# Substitutions in a minibinder against a UBC core domain

The surface covered by the binder comprised a stretch of strand, one face of a helix and several loops of the target, a UBC core domain-containing protein from Dikarya. The sequence used may represent a single domain of that protein.

Target sequence: MALSLVLGTLRIECGDNYPDVPPVISFVSKVNLSFVGPNGKVDPMKLPVLANWIPASTLETILVHMRREMAGAHNRKLPQPPEGSVY

Starting sequence of the 94-residue minibinder: DEEAAAPVASVTLRRRDLRTGREETRTIRFYRVDGRLRVILPDGRTVDYPPPSIDSIFSALRDELATLPPGSRSSFELTLSFDPEAFAALDFRR

Modelled complex:
């Protein structure tokens, strides 16, 4: 029930070398966004906070930047998959 | 089938220790109450923040994430859910 209200479900994987390297980020909910690939993985080269990662960066910074990109005019115009779709 | 006031945001953090495979889950719920953001923490404590803004939501989330060991061999899964009606009322940082 609560899952029906999710605007976006993210998986953030912090591997062996985190925070020296950025986390691997994937959407669980299907989305059509400029920085997300066809398998739901966020392309680190297309999101500046990840492309220019520094160890002092936080998960908050990542989330703020993603939300800002999602609200950008280009991404707002993209057709989105049906709510509840998952990869 | 809840009908009480919905939270303005809900964050579920699932952490999996990559060495042991053990998982834990924490949920934080955010409500708008009397012009403030009321945060219900995973242990049931409540904390009120000044305005109900996206910055206050991320500050509360950051404080909760600080209780996790940074750089540990763990996978984190965050699920962010925003109530659509309440989401439109939140103040966003540029």
């Amino acid at each position: 029930m609560a899952l029906s209200l999710v605007l976006g479900t993210l998986r953030i994987e912090c591997g062996d070398n985190y925070p020296d390297v950025p986390p691997v980020i994937s959407f669980v909910s299907k989305v059509n966004l400029s920085f997300v690939g066809p398998n739901g993985k966020v392309d680190p080269m297309k999101l500046p906070v990840l492309a220019n990662w520094i160890p002092a960066s936080t998960l908050e910074t990542i989330l703020v930047h993603m939300r800002r990109e999602m609200a950008g005019a280009h991404n707002r115009k993209l057709p989105q998959p049906p709510e509840g779709s998952v990869y | 089938d809840e009908e009480a006031a919905a939270p303005v945001a809900s964050v579920t953090l699932r952490r999996r220790d990559l060495r042991t495979g053990r998982e834990e889950t924490r949920t934080i719920r955010f409500y708008r109450v009397d012009g403030r953001l009321r945060v219900i923490l995973p242990d049931g404590r409540t904390v009120d923040y000044p305005p109900p803004s996206i910055d206050s939501i991320f500050s509360a989330l950051r404080d909760e994430l600080a209780t996790l060991p940074p750089g540990s061999r763990s996978s984190f899964e965050l699920t962010l859910s925003f109530d659509p009606e309440a989401f439109a009322a939140l103040d966003f940082r540029r």

On the target, the strand ran from T9 to C14, flanked by loop residues L3 to G8 on one side and G15, D16 and Y18 on the other. The helix contributed L59, E60, L63, V64 and R67, and another loop supplied E83.

All structures and binding effects described here were predicted by computer rather than measured. In each round, substitutions were made in the best binder so far, termed the template. The first template was the starting design, which could not be placed on the target with confidence.

## Round 1: R32V and F87M

R32V and F87M were flagged as probably neutral for predicted affinity. They removed a charge from the binder's second strand and an aromatic ring from its second helix, but the binding mode remained undefined. The template was retained.

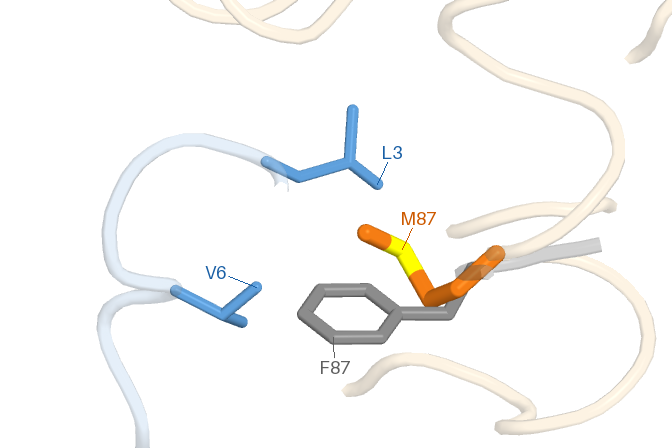
F87M near target L3 and V6, with the old binder laid onto the new pose; in the close-ups, old side chains are gray, new ones orange and target residues blue. Throughout, dashed lines are the polar contacts of just the one model drawn; a bond that most other predictions lack is treated as absent in the text.

## Round 2: G71I and E77W

The computed verdict on G71I and E77W was that binding held steady. Added hydrophobic bulk in a binder loop and the fifth strand produced no reliable placement, and neither substitution was kept.

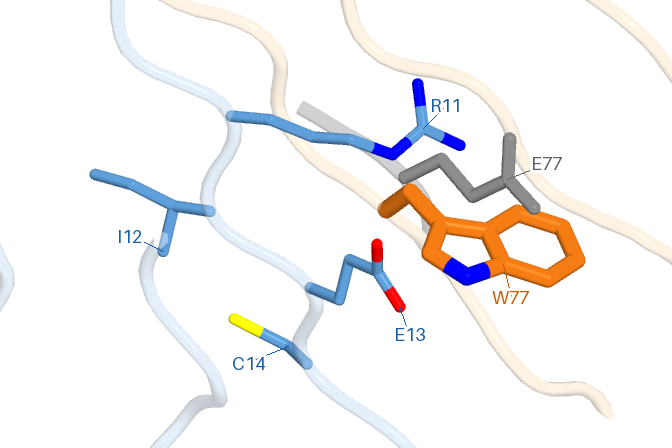
E77W near target R11, I12, E13 and C14, with the old binder laid onto the new pose.

## Round 3: F58R and G71V

Under F58R and G71V, the predicted interface became neither stronger nor weaker. A charge replaced a ring in the binder's first helix and valine replaced the loop glycine, but the complex remained too uncertain to interpret. The template stood.

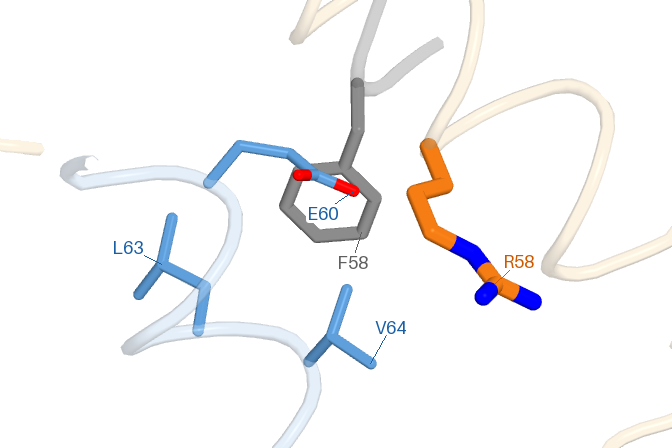
F58R with target E60, L63 and V64.

## Round 4: R62K, F76I and T79Y

With R62K, F76I and T79Y, the binder was predicted to hold the target about as firmly. The first helix kept its positive charge, while the fifth strand lost one ring and gained another. No dependable contacts emerged, and the set was dropped.

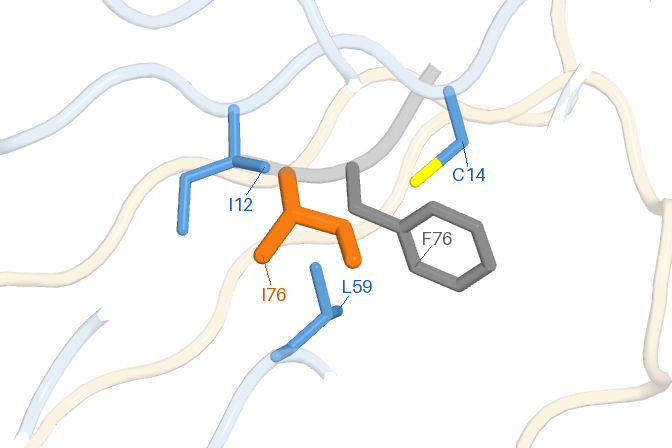
F76I with target I12, C14 and L59.

## Round 5: F87N and R93M

The pair F87N and R93M roughly matched the template in predicted binding. A more polar second helix and a less polar tail left the binder's position unresolved, and the template was unchanged.

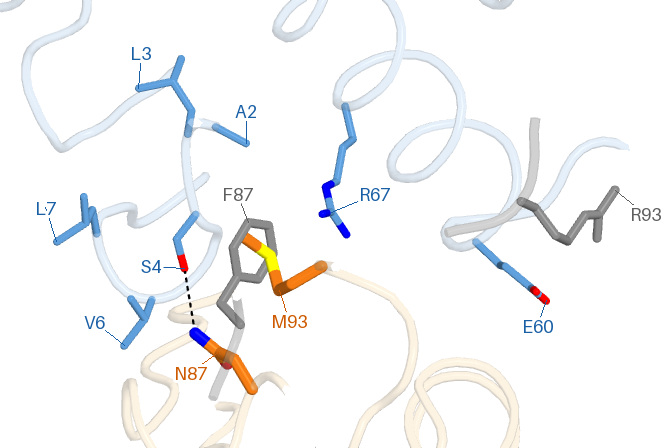
F87N and R93M with target residues including L3, V6, L7, E60 and R67.

## Round 6: L61R, S81D and F82M

L61R, S81D and F82M were flagged for a predicted loss of affinity and discarded. They put charges into the binder's first helix and fifth strand and exchanged a ring on that strand for a flexible chain. With neither design reliably docked, contacts could not explain the decline.

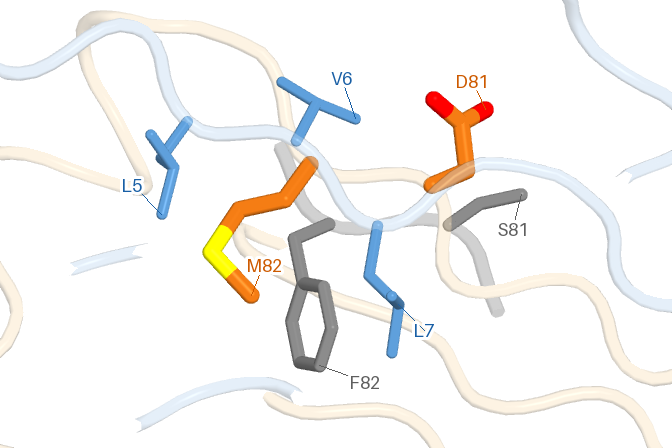
F82M and S81D with target L5, V6 and L7.

## Round 7: F76Y, E77L and L78Y

For F76Y, E77L and L78Y, the verdict was little change in predicted binding. Two tyrosines flanking a leucine on the binder's fifth strand did not settle its placement, and the set was not adopted.

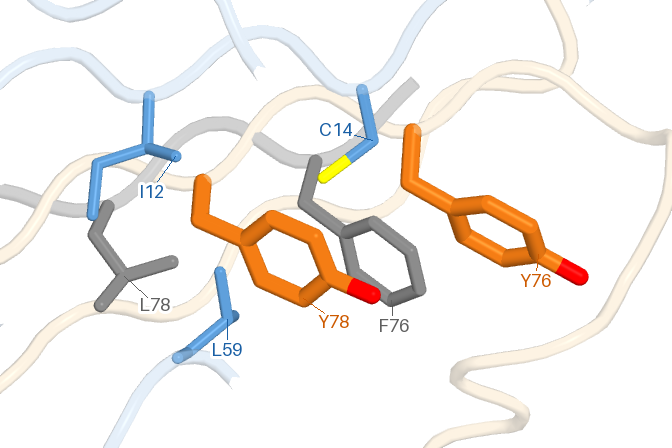
L78Y and F76Y near target I12, C14 and L59, with the old binder laid onto the new pose.

## Round 8: F58L and L78R

Under F58L and L78R, the modelled interface became weaker, and the template was kept. A smaller side chain in the first helix accompanied a new charge on the fifth strand. The charge may have disrupted hydrophobic packing, but no trustworthy pose was available to confirm this.

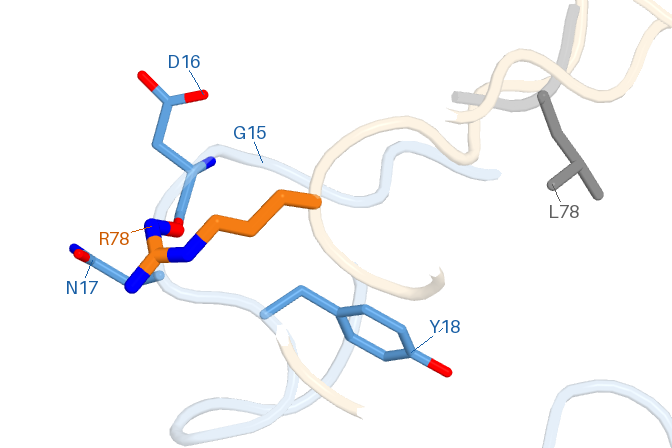
L78R near target G15, D16, N17 and Y18, with the old binder laid onto the new pose.

## Round 9: E2P, F82L and P84R

With E2P, F82L and P84R, the binder was predicted to hold the target more firmly, and this design became the template. A defined pose appeared for the first time. Binder L82, on the fifth strand, rested against target L7, while R84, in the second helix, formed a salt bridge with target E83. Binder P2, in the N-terminal loop, made no persistent contact. A leucine pairing and complementary charges plausibly anchored the complex, although no substitution was tested alone.

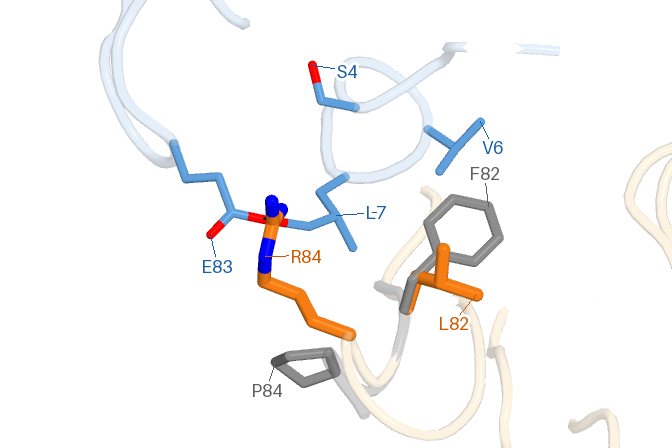
F82L and P84R near target S4, V6, L7 and E83, with the old binder laid onto the new pose.

## Round 10: L78I and R94Q

The pair L78I and R94Q outperformed the template in predicted binding and replaced it. Binder position 78 kept its backbone hydrogen bond to target L10, and the terminal residue 94 had no lasting contact before or after. The pose shifted, however: binder I54 and L80 reached target L5, and binder L61 met target L63, while the salt bridge from binder R62 to target E60 was lost. Isoleucine, a β-branched residue suited to strands, may have encouraged this more hydrophobic fit.

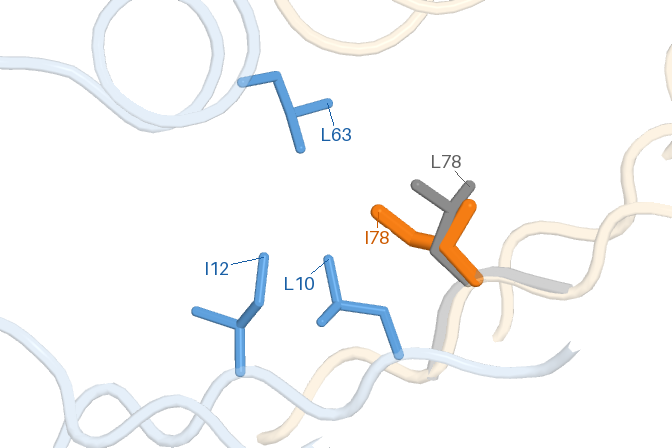
L78I with target L10, I12 and L63.

## Round 11: S75V and F87M

S75V and F87M were flagged for a predicted gain in affinity and carried forward. On the binder's fifth strand, S75 had hydrogen-bonded to target E13, whereas V75 lay against both target R11 and E13, presumably along their aliphatic portions. Binder position 87 lost its packing against target L5. The contacts therefore pointed to the valine as the likelier source of the gain, without isolating it.

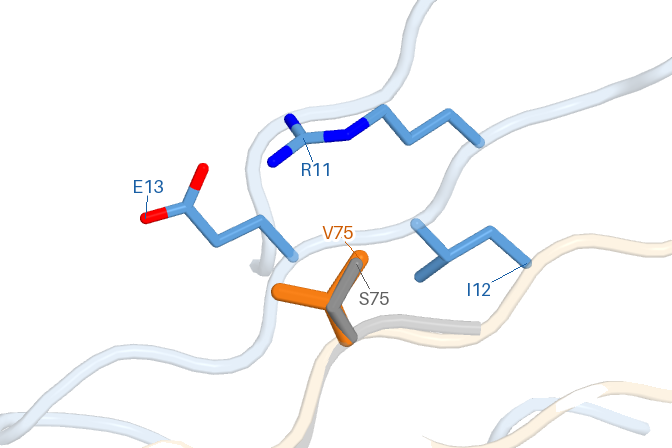
S75V with target R11, I12 and E13.

## Round 12: L65A and I78L

The computed verdict on L65A and I78L was that binding worsened greatly, and both were rejected. In the binder's first helix, L65 had packed against target E60 and L63, contacts that alanine did not maintain. The pose shifted, with binder position 78 now touching target I12 and hydrogen-bonding to its backbone instead of that of L10. Binder L80 also lost target L5. Lost helix packing and an altered strand register could both have contributed.

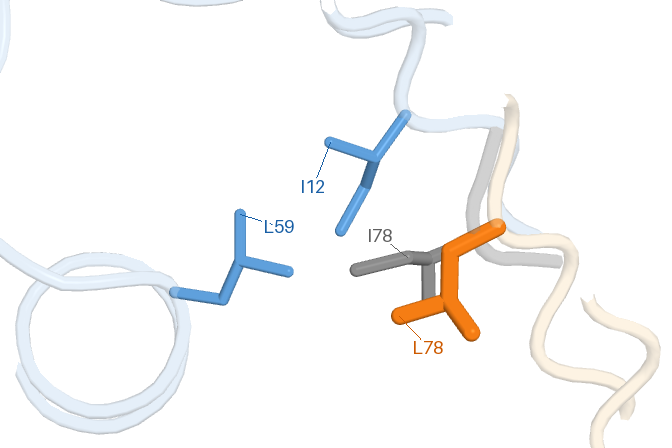
I78L near target I12 and L59, with the old binder laid onto the new pose.

## Round 13: S10V, F58D and F76V

Under S10V, F58D and F76V, the predicted interface became weaker, so the template stayed. Binder F58 had covered target L63, V64 and R67; aspartate engaged none of them, and binder L61 also lost target L63. Binder V76 kept the backbone bond to target I12 and the packing on L59, but not the contact with C14. Position 10, in the binder's first strand, remained out of contact. Uncovering the target's hydrophobic helix face seemed the likeliest cost once a defined interface existed.

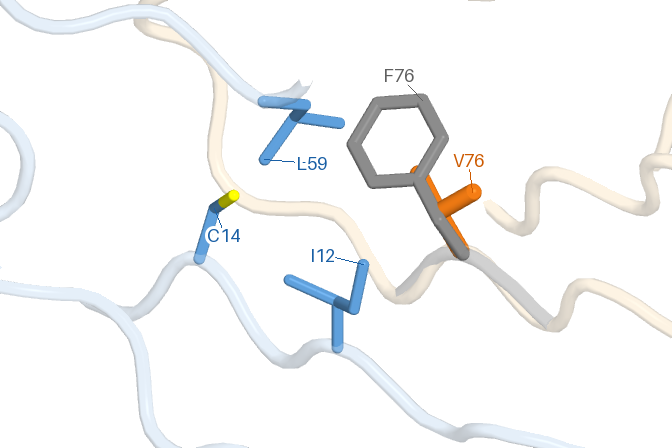
F76V with target I12, C14 and L59.

## Round 14: S74V and F76V

With S74V and F76V, the binder was expected to hold the target more firmly, and the pair entered the template. Binder V74 preserved the backbone bond to target C14, while V76 again gave up packing on C14 but retained target I12 and L59. Nearby, binder S72 gained contact with target D16, and binder R73 formed a backbone bond to target G15. The strand-favoring valines may thus have helped extend the pairing. The result also suggested that F76V had not been the main liability in round 13.

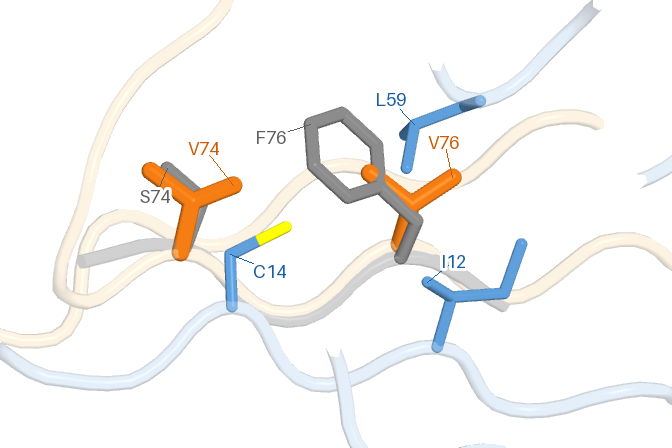
F76V and S74V with target I12, C14 and L59.

## Round 15: I54A and A86R

The pair I54A and A86R approximately matched the template in predicted binding and was not kept. In the first helix, binder I54 had only grazed target R67, whereas A54 packed against target L3. Position 86, in the second helix, stayed out of contact. Binder F58, L80 and L82 gained contacts with target L5, L7 and L3, respectively, to no evident benefit.

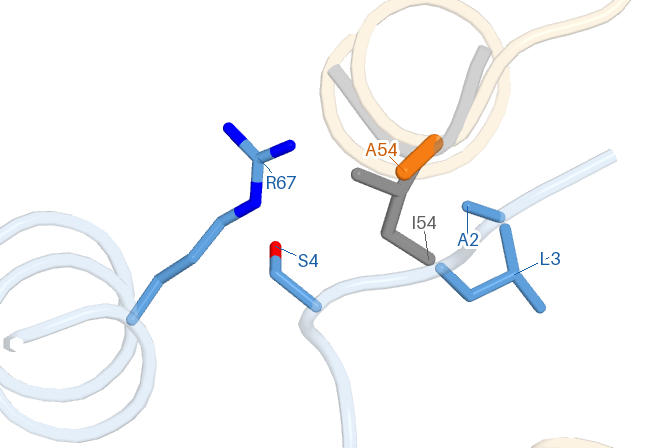
I54A with target A2, L3, S4 and R67.

## Round 16: F30Y and I54A

F30Y and I54A were flagged as leaving predicted affinity about the same, and the template remained. Binder position 30, in the second strand, engaged the target with neither ring, and A54 merely brushed target R67, as isoleucine had. Binder L80 gained target L7 while binder L61 lost target L63, changes that may have offset each other.

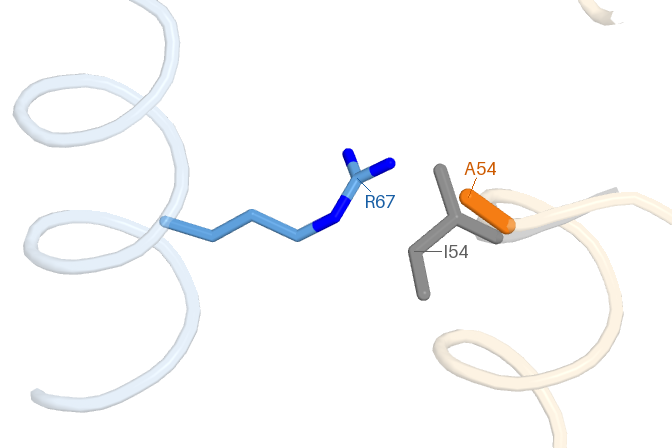
I54A with target R67.

## Round 17: I40T and I54A

For I40T and I54A, the computed verdict was again steady binding, and neither was adopted. Binder position 40, in the third strand, made no stable contact in either form, and A54 only skimmed target M1 and R67. Taken together, the I54A variants suggested that a large side chain was dispensable there.

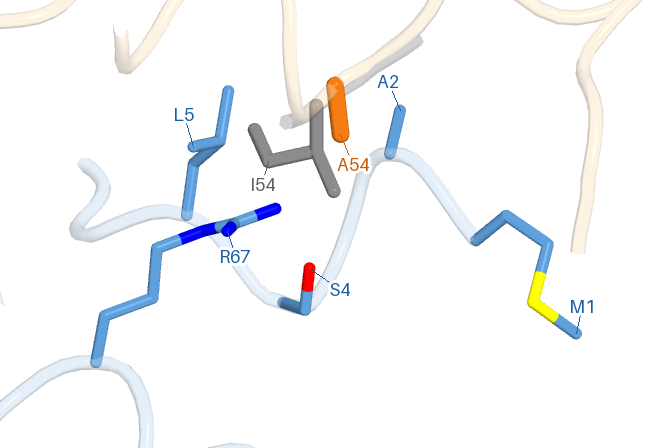
I54A with target M1, A2, S4, L5 and R67.

## Round 18: R32V and D55A

Under R32V and D55A, the predicted interface became stronger, and the design became the template. Binder position 32 had no sustained contact before or after. In the first helix, binder D55 had formed a salt bridge with target R67, which A55 scarcely reached. The contacts did not explain the gain; alanine's preference for helices was one possible, untested contribution.

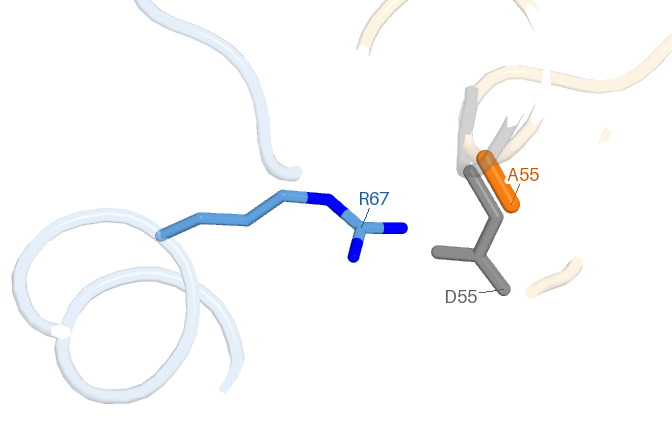
D55A with target R67.

## The final design and the preferences of the target

The best design overall came from round 18. It had a confidently modelled interface and far better predicted binding than the starting design, from which it differed by E2P, R32V, D55A, S74V, S75V, F76V, L78I, F82L, P84R, F87M and R94Q.

Final sequence: DPEAAAPVASVTLRRRDLRTGREETRTIRFYVVDGRLRVILPDGRTVDYPPPSIASIFSALRDELATLPPGSRVVVEITLSLDREAMAALDFRQ

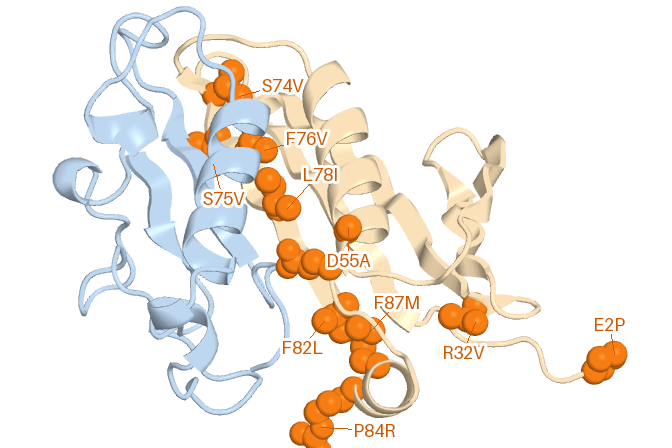
The final complex, with the target in pale blue, the binder in pale orange and side chains that differ from the start as orange spheres.

The predictions favored, first, a binder strand paired with the target's strand. Binder R73, V74, V76, I78 and L80 made backbone hydrogen bonds along the target from G15 to G8. Improved designs carried β-branched side chains, valine at 74 to 76 and isoleucine at 78, and leucines at 80 and 82 covered the target's L5 to L7 loop.

Second, they favored hydrophobic cover for the target's helix. Binder F58 lay against target L63, V64 and R67, binder L65 against target L59, E60 and L63, and binder L61 against target L63. Around these contacts, binder R73, E77 and R84 formed salt bridges with target D16, R11 and E83, respectively, and binder T79 and Q94 hydrogen-bonded to target T9 and S4. Not every salt bridge appeared necessary, since those from binder positions 55 and 62 were lost in designs that improved.

The choices to avoid, each inferred from a combination of substitutions, were aspartate at binder position 58, alanine at 65 together with leucine at 78, and, more tentatively, arginine at 61 or 78. Overall, the predictions favored a well-registered strand beside a helix with large nonpolar side chains, with complementary charges at the margins.